The surface this nanobody covers is made of one face of a helix, a neighbouring strand and the loop that follows it. It belongs to a SinR family protein from Acinetobacter, of which the sequence here may be a single domain.

Target: MMKRRYIICLQNLTEEHNNKLREFFKSNGLGWWHWVGDTWFVTDSSDKFSAGDIRNKVKEIVPGERFVVVEINEKSDTWAGVTTNDPEKKMFSWFKKVWKK

Starting nanobody: QVQLQESGGGLVQAGGSLRLSCAASGSTISRYDMGWYRQAPGKQRELVAVIVSEYINYADSVKGRFTISRDNAKNTVYLQMDSLRPEDTAVYYCNATSDYGSSEFYWGQGTQVTVSS

Numbering runs sequentially along each chain, without an antibody scheme. The binder's CDR2 lies along the target's helix, from Glu16 to Ser27, while CDR3 follows target Gly31 to Trp35. Every structure and binding effect here, however plausible, is computed rather than measured. Each step mutates the best design so far, called the parent.

We begin with binder Ser53 in CDR2, which hydrogen-bonds to target Asn19. What is your call on Ser53Asp: keep, cut, or indifferent?

Prediction: cut; binding worsens sharply. No reliable bound arrangement emerges. The new carboxylate would sit near target Glu15, so charge repulsion is a plausible cause.

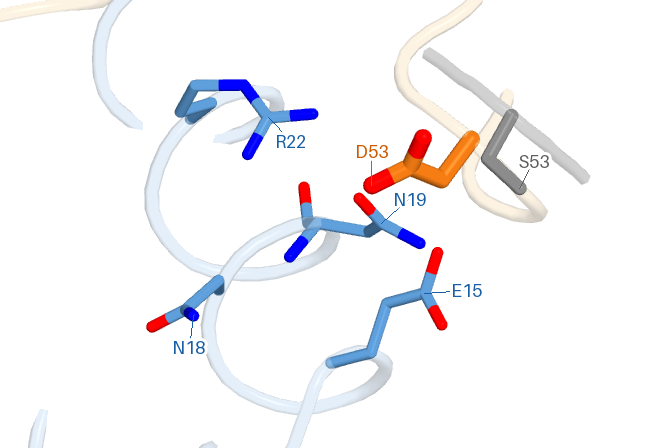
Ser53Asp overlaid on the parent's pose, with the old side chain gray, the new one orange, and target Glu15, Asn18, Asn19 and Arg22 blue. Throughout, dashed lines are the polar contacts of just the one model drawn; the description keeps to bonds found in a majority of the models.

In CDR3, binder Tyr100 rests on target Trp35 and pairs backbone to backbone with His34. How would Tyr100His change engagement with the target?

Prediction: engagement is essentially unchanged, and the parent stays. Histidine preserves both contacts, and binder Tyr55 gains a hydrogen bond to target Glu16. The backbone pairing probably has no need of tyrosine itself.

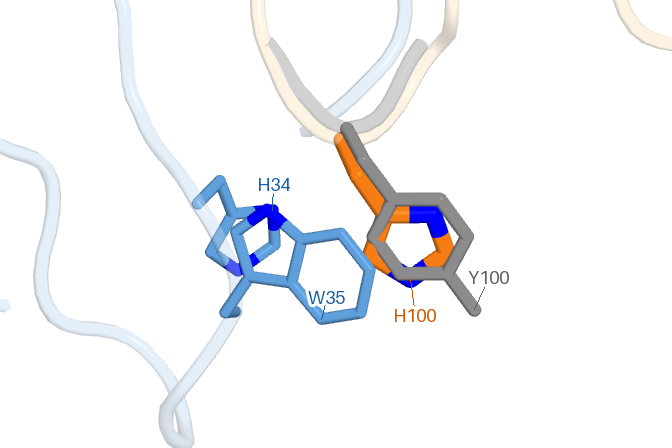
Tyr100His beside target His34 and Trp35.

Binder Asp99 lies against target Arg22, and Gly101 only grazes Trp32 and Trp33. How does the Asp99Lys plus Gly101Leu variant stack up against the parent?

Prediction: ahead, so both mutations carry forward. Leu101 settles against target Trp33, and Lys99 stays beside Arg22 despite their like charges. Target Trp32 gains hydrogen bonds involving the backbone at binder positions 98 and 99, and binder Tyr37 now bonds to target Lys26. Covering tryptophan with leucine plausibly helps, but neither mutation is tested alone.

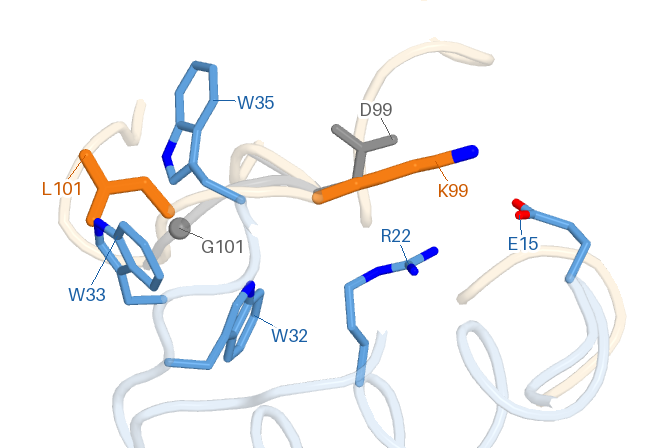
Asp99Lys and Gly101Leu with target Arg22, Trp32, Trp33 and Trp35.

Binder Ser53 now leans on target Asn19, while Lys99 meets Arg22 and Trp32. Does Ser53Gly with Lys99Arg reduce binding?

Prediction: yes, it does, and the pair is dropped. Arginine reproduces lysine's contacts, but glycine hardly reaches Asn19, which bonds to binder Glu54 instead. Binder Asp33 loses its snug fit against target Arg22 and Lys26, and the Tyr37 bond goes. Either mutation might have loosened the grip on the helix.

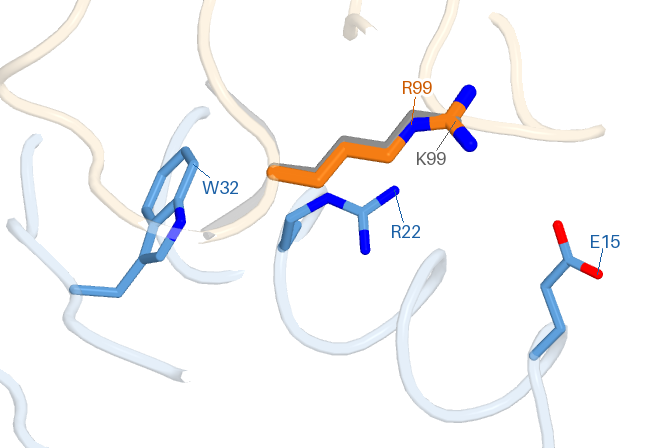
Lys99Arg near target Glu15, Arg22 and Trp32.

Binder Ser102 lies against target Gly31 and Trp32, bonding to the Trp32 backbone through both its own backbone and its hydroxyl. If you tried Ser102Asp along with Lys99Leu, beside target Arg22, what would you anticipate?

Prediction: a steep decline, with no dependable placement on the target. Aspartate cannot donate a hydrogen bond as serine's hydroxyl does, which may matter, though Leu99 could share the blame.

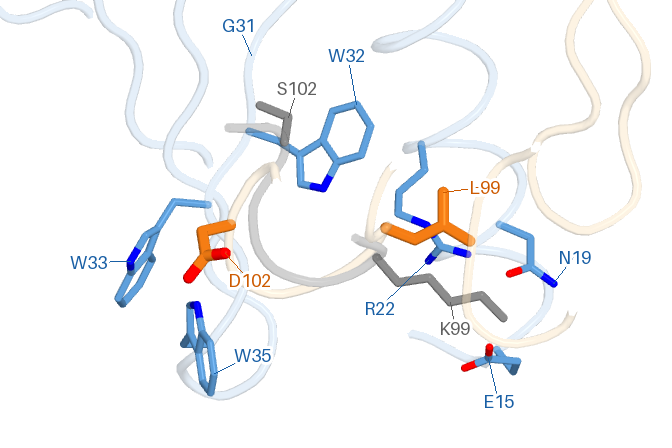
Ser102Asp and Lys99Leu superimposed on the parent's pose, near target Arg22, Gly31 and Trp32.

Binder Val50 in CDR2 presses against target Lys26, and Tyr100 meets His34 and Trp35. Does the Val50Gln plus Tyr100Asn variant gain or lose affinity?

Prediction: it loses a great deal, and the complex becomes uncertain. Valine's compact hydrocarbon may suit the aliphatic stem of Lys26 better than a longer, polar glutamine, but the two mutations cannot be separated here.

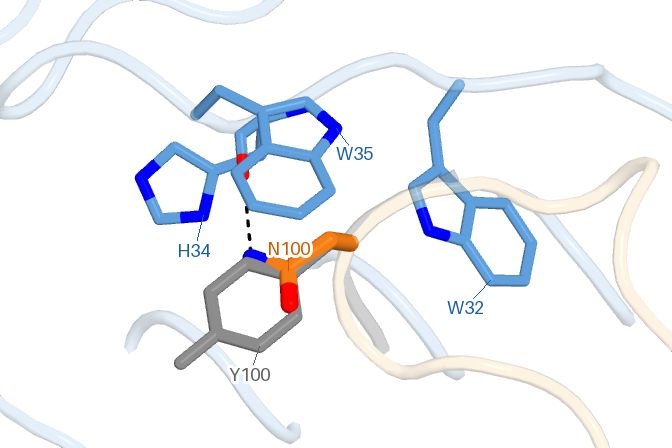
Tyr100Asn with target Trp32, His34 and Trp35.

Binder Asn57 hydrogen-bonds to target Ser27, while Thr97 bonds to Lys26 and touches Trp32. Keep, cut, or indifferent on Asn57Thr with Thr97Leu?

Prediction: cut; binding is far worse, and no convincing pose is found. Leucine has no hydroxyl to offer Lys26, and threonine may be too short to reach Ser27. Either loss could be responsible.

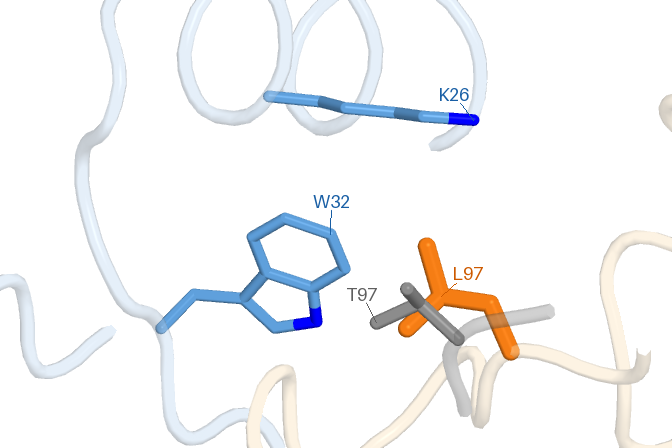
Thr97Leu beside target Lys26 and Trp32.

Return to binder Ser102, set against target Gly31 and the Trp32 backbone. What would Ser102Phe alone do to engagement?

Prediction: engagement weakens, so serine stays. Phenylalanine retains the backbone pairing and still touches both residues, but the hydroxyl's bond is gone. Binder Leu101 also leaves target Trp33, and the bonds from binder Tyr37 and Ser98 disappear. The ring seems to unsettle a loop that serine holds close to the strand.

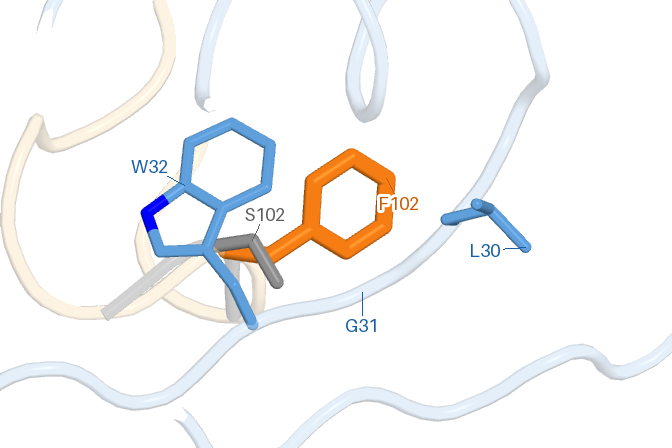
Ser102Phe near target Leu30, Gly31 and Trp32.

Binder Val52 nestles among target Asn19, Arg22 and Glu23. Where does Val52Ala stand relative to the parent?

Prediction: behind it. Alanine contacts only Asn19, adding a backbone hydrogen bond there. Binder Ser53 and Tyr55 find new bonds to target Glu15 and Glu23, but binder Asp33 and Val50 lose their packing with target Lys26, as does Leu47 with Ser27. Valine's branches probably fill the space that keeps the binder seated along the helix.

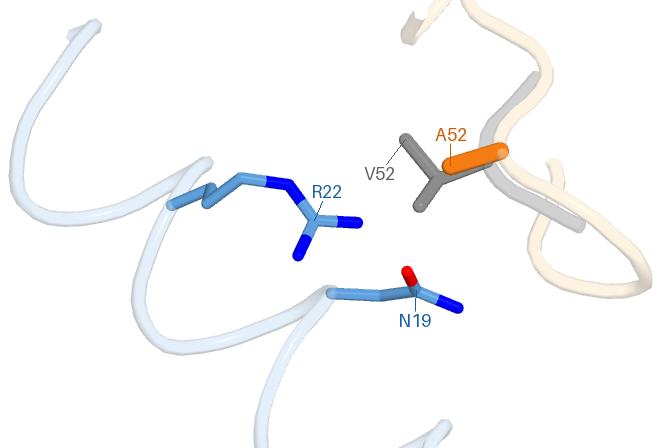
Val52Ala by target Asn19 and Arg22, with the old binder overlaid on the new pose.

Binder Thr97 bridges target Lys26 and Trp32, and Tyr100 lies on Trp35. Is binding reduced by Thr97Ser together with Tyr100Trp?

Prediction: yes, severely, leaving no trustworthy bound structure. Serine keeps a hydroxyl but lacks the methyl that may brace against Trp32, while tryptophan could crowd the target's loop. Both explanations are tentative.

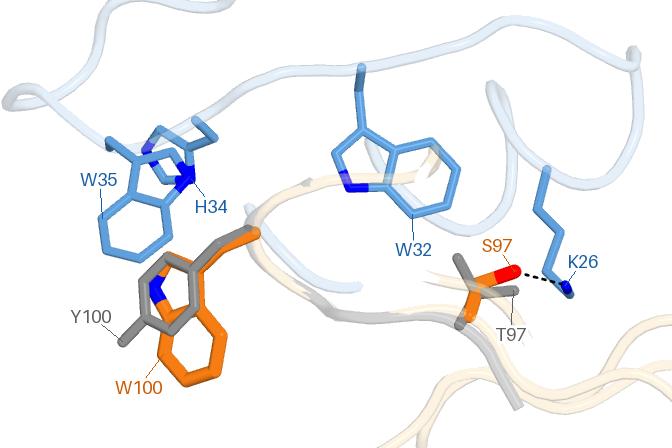
Tyr100Trp and Thr97Ser among target Lys26, Trp32, His34 and Trp35.

At the base of CDR3, binder Asn95 accepts a hydrogen bond from target Lys26. What outcome would you expect from Asn95Arg?

Prediction: a large decline, with the binder's position unresolved. Arginine likely fails to fit, since it replaces a small acceptor with a long, positive side chain facing a positive lysine.

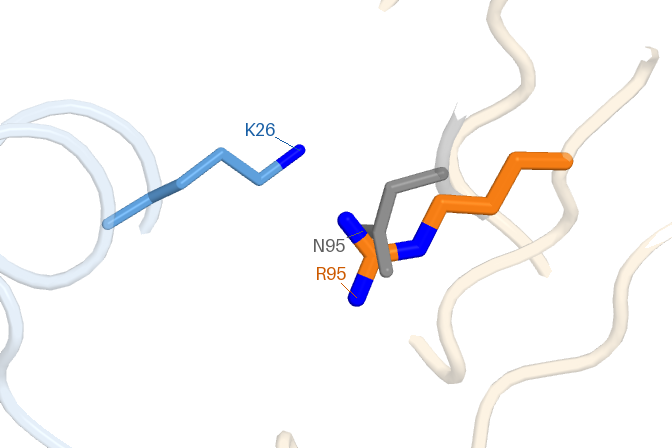
Asn95Arg next to target Lys26.

Binder Tyr100 still pairs with the target His34 backbone and touches Trp35. Does Tyr100Glu gain or lose affinity?

Prediction: it gains, and this variant becomes the parent. Glutamate keeps both contacts, so an aromatic ring appears unnecessary here. The bonds from binder Tyr37 to target Lys26 and from Ser98 to Trp32 actually drop out, leaving the improvement unexplained by contacts.

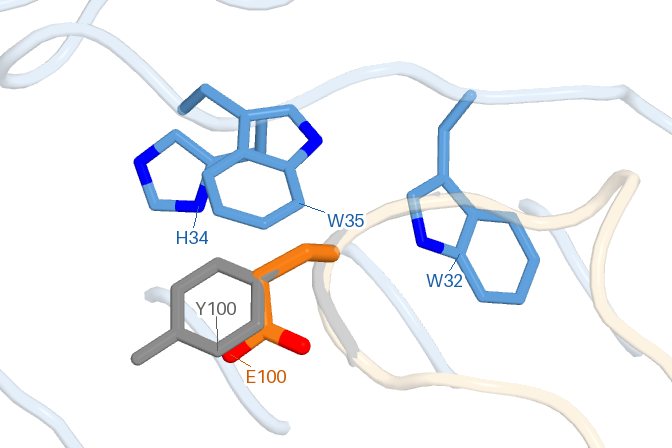
Tyr100Glu alongside target Trp32, His34 and Trp35.

Binder Tyr55 spreads across target Glu16, Asn19, Lys20 and Glu23, hydrogen-bonding to Glu16. Your call on Tyr55Arg: keep, cut, or indifferent?

Prediction: cut; binding falls steeply and no credible docking remains. Although the glutamates could attract arginine, Lys20 lies between them, and a flexible chain probably covers this helical face less well than a flat ring.

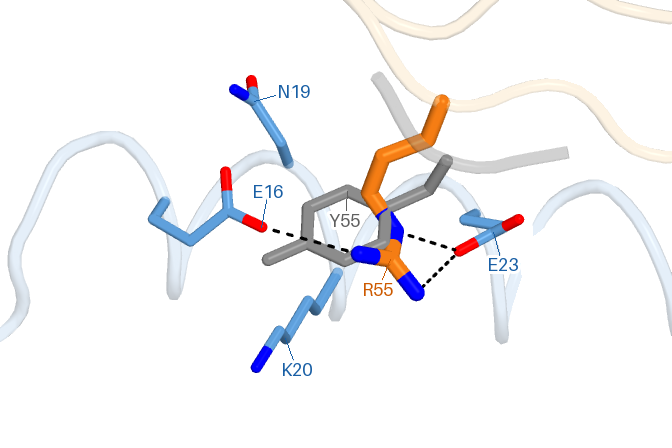
Tyr55Arg facing target Glu16, Asn19, Lys20 and Glu23.

With binder Tyr55 on that same helical face and Ser102 paired with target Trp32, how would Tyr55His plus Ser102Pro alter engagement?

Prediction: it weakens greatly. Histidine preserves tyrosine's contacts, but proline loses the bonds to Trp32 and touches Trp33 instead. Binder Thr97 also slips off target Trp32, and Asn57 loses packing with Ser27. Lacking both a backbone NH and a hydroxyl, proline is the likelier cause, although it is not tested separately.

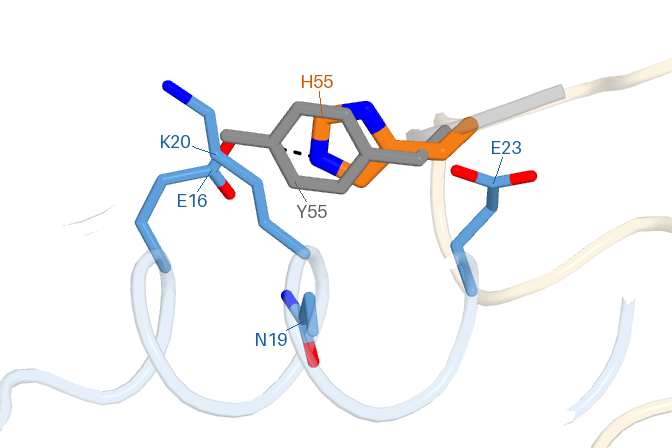
Tyr55His with target Glu16, Asn19, Lys20 and Glu23.

Binder Val50 contacts target Lys26, and Ser102 hugs Gly31 and Trp32. How does Val50Gln with Ser102Tyr compare with the parent?

Prediction: far behind, without a well-defined complex. Glutamine at 50 has now appeared in two poor variants, and a ring at 102 has already fared worse than serine, so both may contribute.

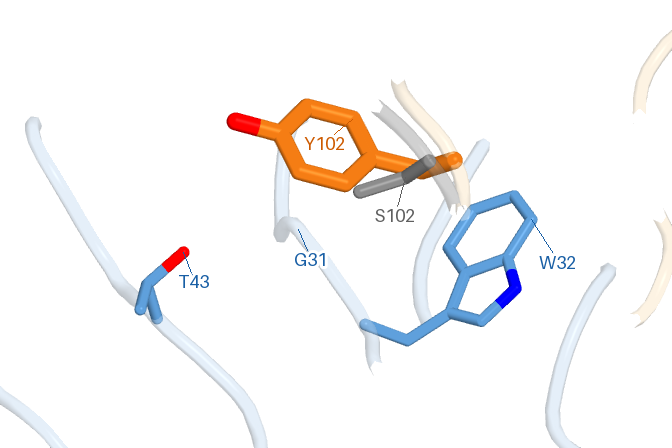
Ser102Tyr near target Gly31, Trp32 and Thr43.

Binder Phe105, toward the end of CDR3, makes no lasting contact with the target. Does Phe105Glu reduce binding?

Prediction: no, it increases it, and the mutation carries forward. Glutamate has no consistent target partner either, so contacts do not explain the gain. An effect on loop shape or a longer-range attraction to target Lys26 is conceivable.

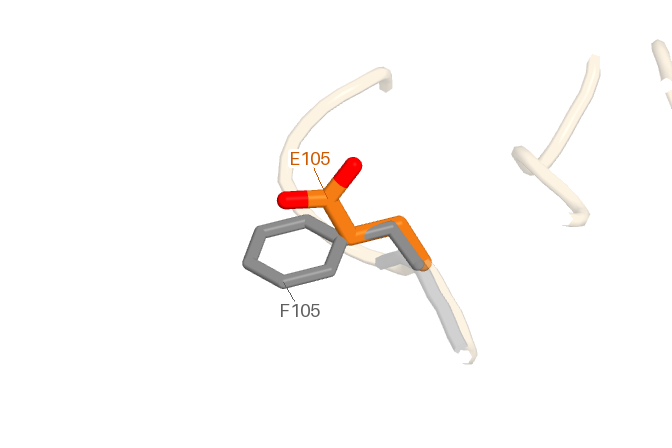
Phe105Glu, with no target residue near enough to be drawn.

Consider again binder Asn95 and its hydrogen bond to target Lys26. What would you anticipate from Asn95Tyr?

Prediction: a marked decline. Tyrosine touches Lys26 but loses the bond, and binder Asp33, Leu47 and Val50 lose packing against the helix. A new salt bridge from binder Glu105 to Lys26 and a bond from Asn57 to target Glu23 do not compensate. As with arginine, the side chain is probably too large.

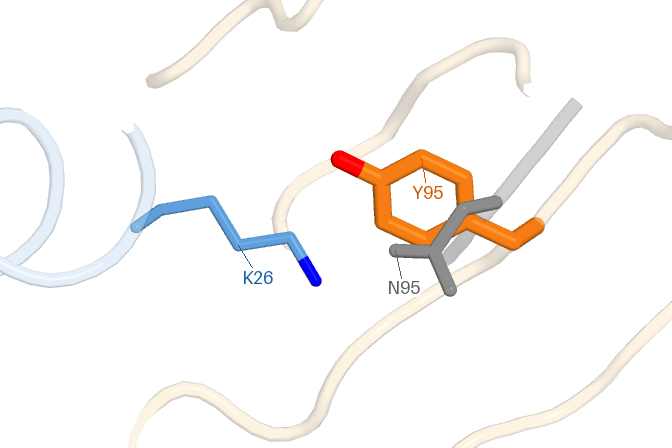
Asn95Tyr against target Lys26.

Binder Thr97 bonds to target Lys26, and both it and Ser102 meet Trp32. Is affinity gained or lost with Thr97Ile plus Ser102Phe?

Prediction: it is lost, and the parent stands. Isoleucine touches Lys26 without bonding, and phenylalanine moves to Trp33. Binder Leu101 now pairs with the target His34 backbone, while Ser53 and Glu54 bond to Arg22 and Asn19. The binder appears to have shifted, perhaps because both anchoring hydroxyls are gone.

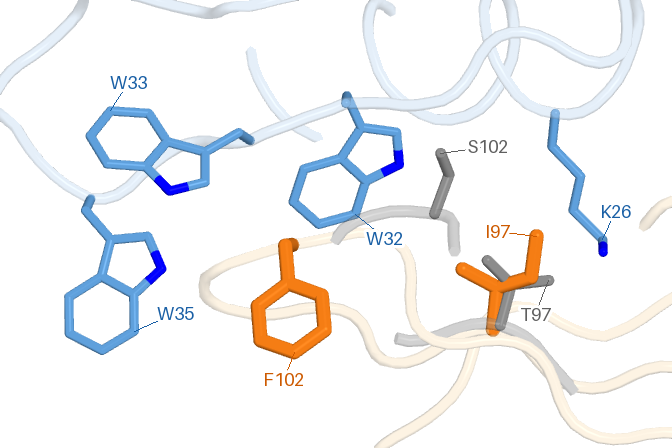
Ser102Phe and Thr97Ile near target Lys26, Trp32, Trp33 and Trp35, with the old binder overlaid on the new pose.

The best design overall carries Asp99Lys, Tyr100Glu, Gly101Leu and Phe105Glu, all in CDR3. It is predicted to bind far better than the starting nanobody, with moderate confidence in the modelled interface.

Final nanobody: QVQLQESGGGLVQAGGSLRLSCAASGSTISRYDMGWYRQAPGKQRELVAVIVSEYINYADSVKGRFTISRDNAKNTVYLQMDSLRPEDTAVYYCNATSKELSSEEYWGQGTQVTVSS

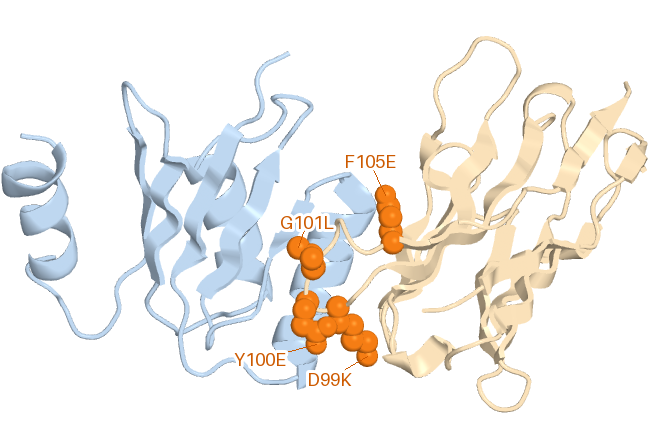
The final complex, with the target pale blue, the binder pale orange and the side chains that differ from the start as orange spheres.

What, then, does this target want? Around its Lys26, the predictions favor compact hydrogen-bonding residues at binder positions 95 and 97, supported by Val50, Tyr37 and an Asp33 that forms a salt bridge with target Arg22. Along the helix, they favor Val52 for filling space, a small neutral Ser53, the flat ring of Tyr55, and Asn57 bonded to target Ser27.

Along the strand and loop, they favor backbone pairing with target Trp32 and His34, serine at binder 102, and Leu101 against target Trp33, introduced together with Lys99. Glutamate is preferred to the original aromatics at 100 and 105, for reasons the contacts leave open. The predictions argue against bulk at 95 or 102, shrinking Val52, aspartate at 53 and arginine at 55, and less certainly against proline at 102 or replacing Val50 or Thr97.